# Designing a minibinder against a cyanobacterial transposase

A helical tryptophan, with a second tryptophan and a lysine-rich loop nearby, marks this site on an IS891/IS1136/IS1341 transposase from Cyanophyceae. The binder is a 63-residue minibinder. All structures and binding outcomes here are computed, not measured, and reflect how a structure prediction model rates each variant's interface.

Target sequence: MLKAFKYRIYPTSEQSVLLAKSFSCARWFDNYALNLTSETYKQTGKGLSRNEIIKLLPSLKKEYEWLSEVPSQVLQQAALNLSSAFLNFFEGRAKYPNFKKKQNRQSIRFPQHCKLKNNVLVLPKIGKVYCQVSRPPEGNLKSVTVSVNPSGEYFVSSLYDDGKDLPQKSTSRLRGSAEITVEA

Starting binder: MTLEEERKEMLDFMKEELADVLEDFGIDPSKVEFDEEFLKNPENLSGAAMMKYYNRLYKKYKQ

In silico complex, binder last:
């Protein structure tokens, strides 16, 4: 069963710089891909597919070296998120996606290669970040989402798989499948 | 909203984004000389053109 645990994290100044770059690169790529999809649709009647958005990254990173300063999986996840936003629009669940601004709450997802142990969160390229673990998580870490609020406070939402199926006779009707957010 | 109002809003958004990304990469945007003629041309406000423009600024000022 998948459960999410939210903790306050405390990056160093150097780590905050790398995180700011990562948020900006994800936002710039998202806005670039959104504009390109919109223009392609106007010209041809078709937007970019999920795979076409993802395939923009190799040549962009070759031409724009500053995109390589951030974890590659963050940019790949931004492509997947944008493709999901288009799907939600076409299915009538959301409005057409808007360009993003820095002043919105920012988050990036690391879908793999993260570790959380002994109050240390390890992020690709960012390194070891102090994590205030108020309630120990159970299971295997699957992915993390790092966010920053407008006041400059950083959080991690960590997704764990405990390997357990839902109980056959369950008292969980009052709670449903557990959605657990552990506040710092 | 008129076409000119839409162009102004997009230009303002792109200038704000240029300043924000420069700042995130350690470049003080108040010390950057923006090419106002380039930015006033609506053909230069595409995602591809803006990516190229930011890259020129980054390379010029990253020192």
């Amino acid at each position: 069963m998948l459960k999410a645990f939210k903790y306050r994290i405390y990056p160093t100044s150097e780590q905050s710089v790398l995180l700011a770059k990562s948020f900006s690169c994800a936002r710039w790529f998202d806005n670039y891909a959104l504009n390109l999809t919109s223009e392609t649709y106007k010209q041809t009647g078709k937007g970019l597919s999920r795979n076409e958005i993802i395939k923009l990254l190799p040549s962009l990173k070759k031409e724009y070296e500053w995109l390589s300063e951030v974890p590659s999986q963050v940019l790949q996840q931004a492509a997947l998120n944008l493709s999901s936003a288009f799907l939600n629009f076409f299915e009538g669940r959301a409005k057409y996606p808007n360009f993003k601004k820095k002043q919105n709450r920012q988050s990036i997802r690391f879908p793999q290669h993260c570790k959380l142990k002994n109050n240390v969160l390890v992020l690709p390229k960012i390194g070891k970040v102090y994590c205030q673990v108020s309630r120990p998580p159970e299971g295997n870490l699957k992915s993390v989402t790092v966010s920053v609020n407008p006041s400059g406070e950083y959080f991690v939402s960590s997704l764990y798989d405990d390997g357990k199926d839902l109980p056959q006779k369950s008292t969980s009707r009052l709670r449903g499948s557990a959605e657990i957010t552990v506040e710092a | 909203m008129t076409l000119e109002e839409e162009r102004k809003e997009m230009l303002d958004f792109m200038k704000e984004e240029l300043a924000d990304v420069l700042e995130d990469f350690g470049i003080d945007p108040s010390k950057v000389e923006f090419d106002e003629e380039f930015l006033k041309n609506p053909e230069n406000l595409s995602g591809a053109a803006m990516m190229k423009y930011y890259n020129r600024l980054y390379k010029k000022y990253k020192q």

Mutations are always in the binder. Each trial is compared with the parent sequence, the best design so far.

## Helix 1 and the edges of the site

Trial 1. Suppose A19K+V21G were introduced, where A19 has no steady contact and V21 rests against target W28. What would happen to binding?

Result: It would likely improve greatly, and this becomes the parent sequence. K19 makes no steady contact, G21 only grazes target S24, R27 and W28, and binder E23 gains a salt bridge to target K102. Less bulk may let helix 1 settle closer, though neither mutation is tested alone.

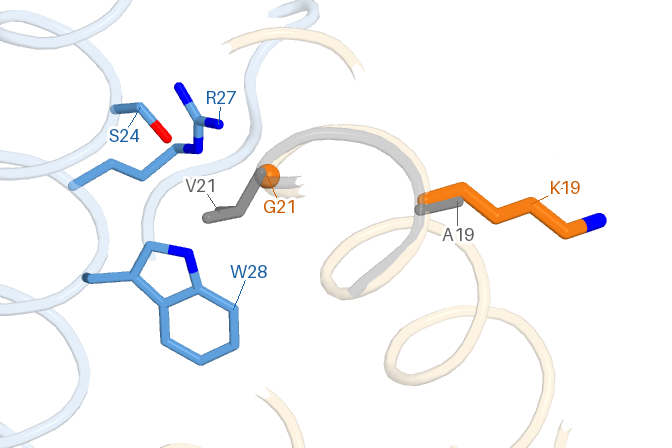
V21G and A19K with target S24, R27 and W28, showing old side chains in gray, new ones in orange and target residues in blue. These views use one predicted model apiece and draw its polar contacts as dashes; the discussion ignores those that don't recur across predictions.

Trial 2. E16 brushes target Q103, and S46 brushes target N35. Is E16Q+S46T deleterious to binding?

Result: No, it is predicted to be advantageous, and both mutations are carried forward. Q16 has no steady partner and T46 still skims target N35, so the contacts do not explain the gain.

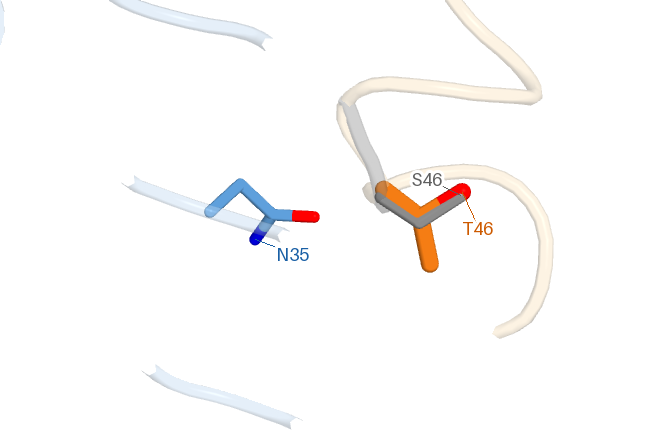
S46T beside target N35.

## Around the two tryptophans

Trial 3. M50 lightly touches target W28, and K52 target Y64. State whether M50Q+K52L is favourable or unfavourable for binding.

Result: Unfavourable in the model, so the parent sequence stays. Q50 still grazes target W28, while L52 grazes target E63 and Y64. These faint contacts leave the loss unexplained.

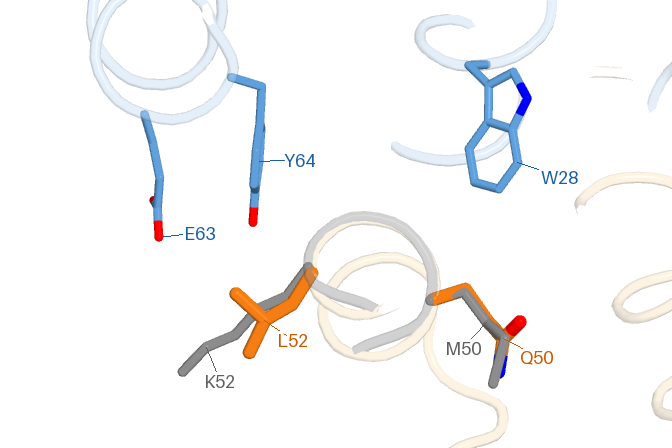
K52L and M50Q with target W28, E63 and Y64.

Trial 4. F13 lies against target F99 and K101, and F25 against target K21, C25 and W66. What would F13H+F25E do to binding?

Result: It would probably weaken sharply, and the pair is dropped. The model cannot place this binder reliably. Both phenylalanines cover nonpolar surface, including lysine stems, which polar replacements plausibly suit less well.

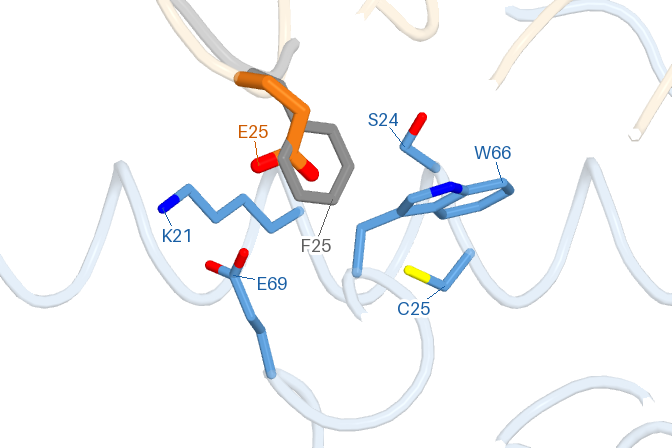
F25E overlaid on the parent's pose, with target K21, C25 and W66.

Trial 5. E17 forms a salt bridge with target R27, while A48 skims target Y32 and Y64. Is E17R+A48E deleterious?

Result: Yes, the model finds it deleterious, and it is not kept. R17 only brushes target W28 and N31, E48 adds no firm contact, and binder M10 leaves target F99. An arginine near target R27 may be repelled, but E48 could also contribute.

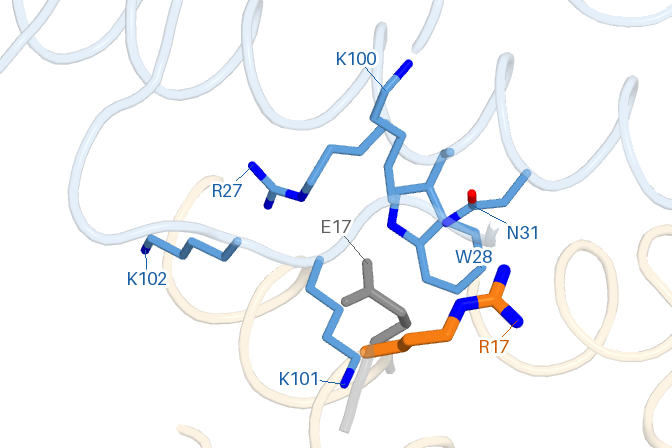
E17R with target R27, W28 and N31.

Trial 6. E17 pairs with target R27, and Y54 leans on target W28 and W66. State whether E17A+Y54A is favourable or unfavourable.

Result: Neither; predicted binding looks about the same, and the parent sequence stands. A17 loses the salt bridge, and A54 keeps only target W28. Binder Y58 and K62 also lose their polar links to target E69 and E65. Apparently these interactions are dispensable, unless the mutations offset each other.

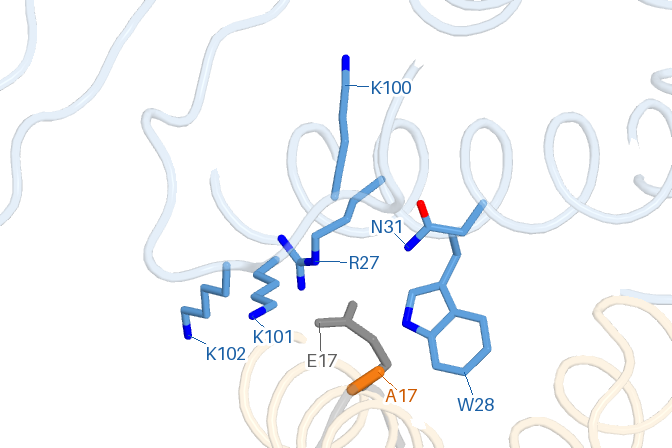
E17A with target R27, W28 and N31.

Trial 7. Binder N55 rests on target Y64 and hydrogen-bonds to target W66, while E17 pairs with target R27. Suppose E17Y+N55F were introduced. What would happen?

Result: Binding would probably weaken greatly, so neither is retained. No dependable pose emerges. Phenylalanine cannot supply asparagine's hydrogen bond, and either new ring might crowd the interface.

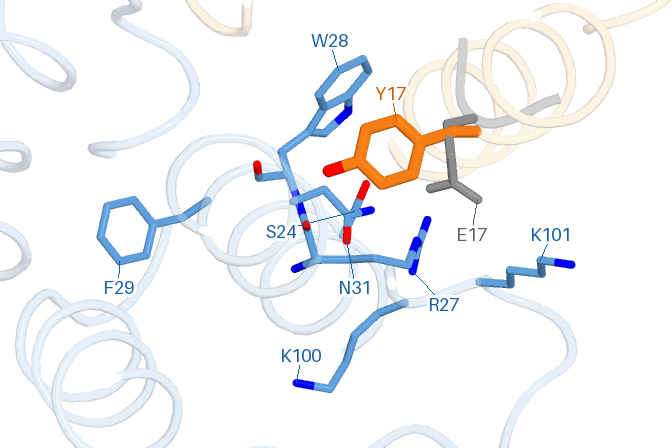
E17Y overlaid on the parent's pose, with target R27, W28 and N31.

Trial 8. With E17 again paired to target R27, and N55 meeting target Y64 and W66, is E17A+N55Y deleterious?

Result: Yes, predicted binding falls, and the parent sequence remains. A17 grazes target W28. Y55 lies against target Y64, E65 and W66, but hydrogen-bonds to E65 instead of W66, and binder E23 loses its bridge to target K102. Since E17A was tolerated in trial 6, N55Y is the likelier cause.

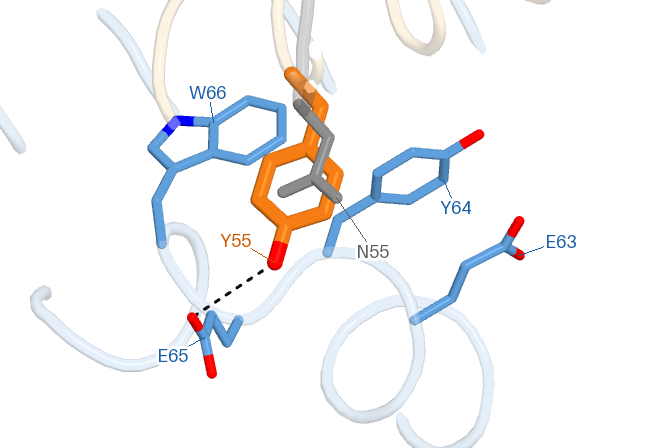
N55Y with target Y64, E65 and W66.

## The basic patch and the aromatic face

Trial 9. D20 rests against target K102, and Y54 against target W28 and W66. State whether D20Y+Y54F is favourable or unfavourable.

Result: Strongly unfavourable by prediction, and it is discarded. F54 keeps both tryptophans. Y20 touches target K102 and hydrogen-bonds to target Q103, but binder E23 loses its bridge to K102. Position 54 tolerated alanine earlier, so the loss may come from trading an acid for a bulky ring beside that lysine.

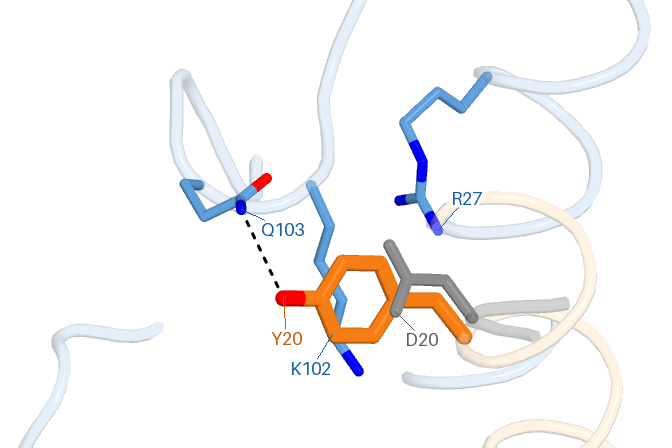
D20Y with target R27, K102 and Q103.

Trial 10. D24 hydrogen-bonds to target S24 and forms salt bridges with target R27 and K102. Y58 lies on target W66 and hydrogen-bonds to target E69. What would D24E+Y58A do?

Result: Binding would likely weaken greatly, and the pair is set aside. The model finds no trustworthy arrangement. Glutamate keeps the charge but may overreach aspartate's partners, while alanine would leave target W66 less covered. Either could be responsible.

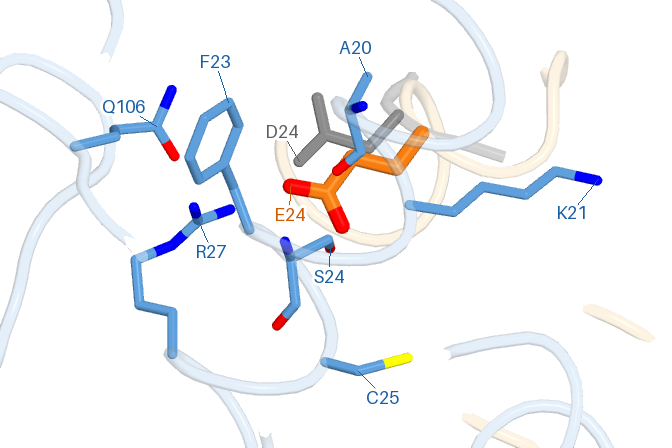
D24E overlaid on the parent's pose, with target A20, S24 and R27.

Trial 11. D24 links target S24, R27 and K102, while F25 covers target K21, C25 and W66. Is D24N+F25Y deleterious?

Result: Yes, severely so in the model, and the parent sequence is unchanged. N24 loses its polar partners and rests on target A20. Y25 hydrogen-bonds to the backbone of target W66 but leaves target C25. Together with trial 10, this suggests position 24 needs both charge and short reach, though neither trial isolates it.

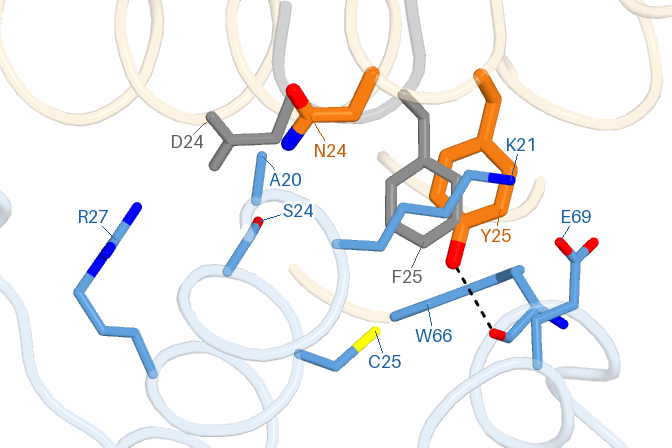
D24N and F25Y with target A20, S24, C25, R27 and W66.

Trial 12. K52 brushes target Y64, while N55 rests on it and hydrogen-bonds to target W66. State whether K52V+N55V is favourable or unfavourable.

Result: Very unfavourable, the model predicts, so it is dropped. The binder's placement becomes uncertain. Valine cannot make the side-chain hydrogen bond, and its branching suits helices poorly.

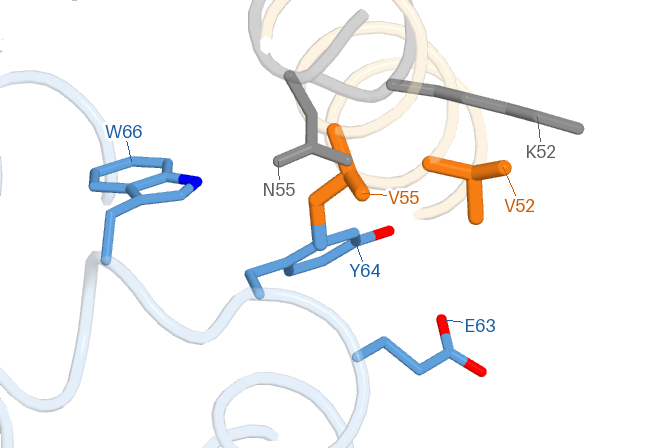
N55V and K52V overlaid on the parent's pose, with target E63, Y64 and W66.

## The middle of helix 1 and the rim of helix 3

Trial 13. M14 has no steady contact, and E17 pairs with target R27. Suppose M14Y+E17Q were introduced. What would happen?

Result: Binding would likely improve, and this becomes the parent sequence. Q17 gives up the salt bridge, lies against target W28 and hydrogen-bonds to target N31. Y14 grazes target N35 and F99, and binder F13 gains contact with N31. A neutral amide may suit this spot better than a charge, though Y14 could share the credit.

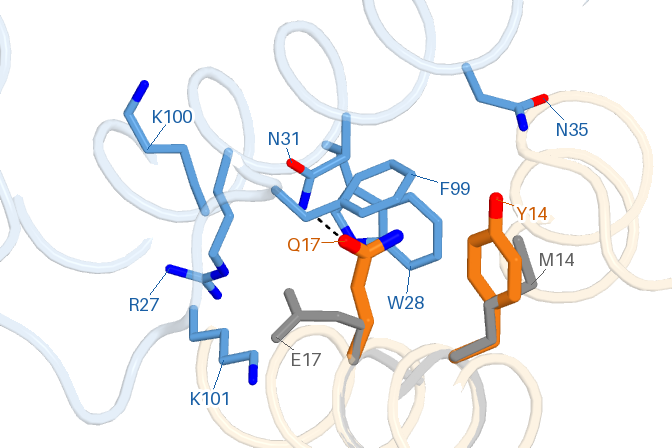
E17Q and M14Y with target R27, W28, N31, N35 and F99.

Trial 14. Q16 has no steady partner, and K52 skims target Y64. Is Q16H+K52V deleterious?

Result: No, it is predicted to be neutral, and the parent sequence stays. H16 remains unengaged, and V52 still skims target Y64. This tolerance points to N55V as the likelier cause of the loss in trial 12.

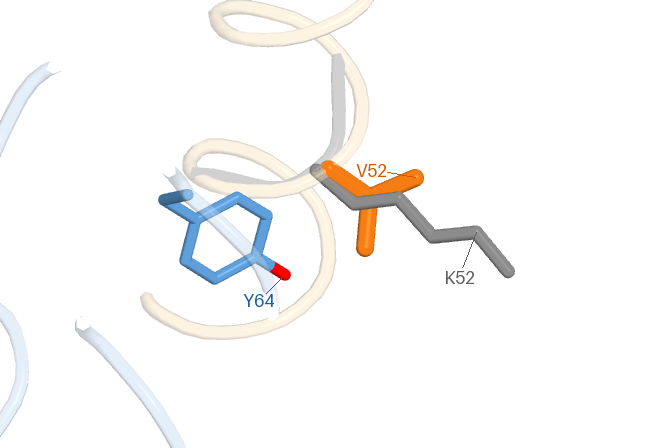
K52V beside target Y64.

Trial 15. L18 rests on target W28, while A48 brushes target Y32, N35 and Y64. State whether L18A+A48R is favourable or unfavourable.

Result: Unfavourable in the model, and it is not kept. R48 gains a salt bridge to target E39, but A18 loses target W28, as does binder Q17. The new charge pair may not make up for uncovering the tryptophan.

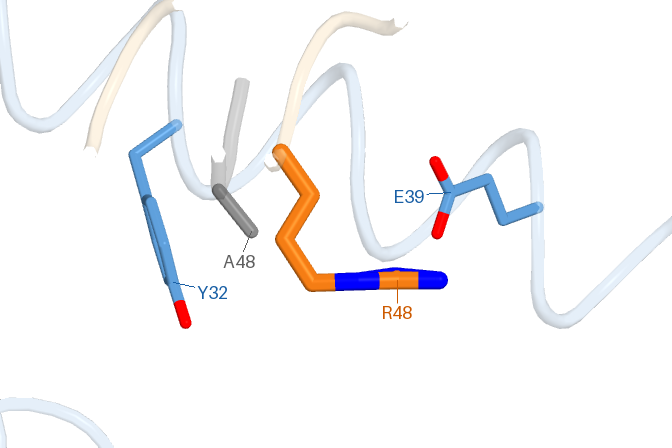
A48R with target Y32 and E39.

## What the target wants

The best design comes from trial 13 and carries M14Y+E16Q+E17Q+A19K+V21G+S46T. Its interface is confidently modelled, and its predicted binding is far better than at the start.

Final binder: MTLEEERKEMLDFYKQQLKDGLEDFGIDPSKVEFDEEFLKNPENLTGAAMMKYYNRLYKKYKQ

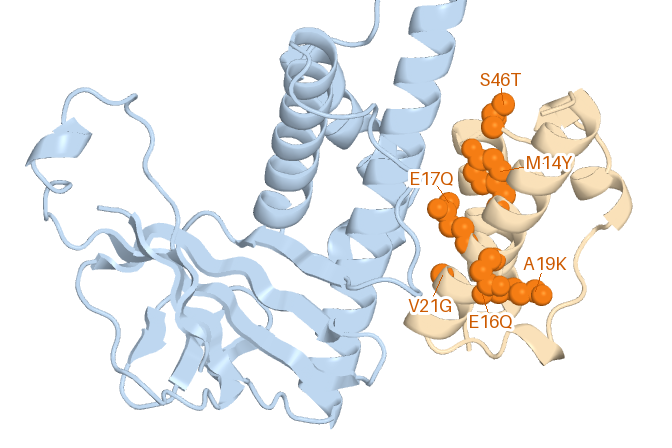
The final complex, with the target in pale blue, the binder in pale orange and side chains that differ from the start as orange spheres.

The predictions favour nonpolar cover for the target's aromatic residues: binder L18 and M51 on target W28, binder F25, M51 and Y58 on target W66, and binder M10 and F13 on target F99. They also favour acids at binder positions 20, 23 and 24 beside target K102, especially the short D24, which also reaches target S24 and R27.

Neutral amides appear to suit binder position 17, facing target N31, and position 55, hydrogen-bonding to target W66. Glycine seems to suit position 21, while positions 16, 52 and 54 show some tolerance.

The predictions argue against replacing N55 or D24, adding polarity at 13 or 25, putting a ring at 20, shrinking L18, or placing charge at 48. Because mutations came in pairs, each of these preferences is an inference.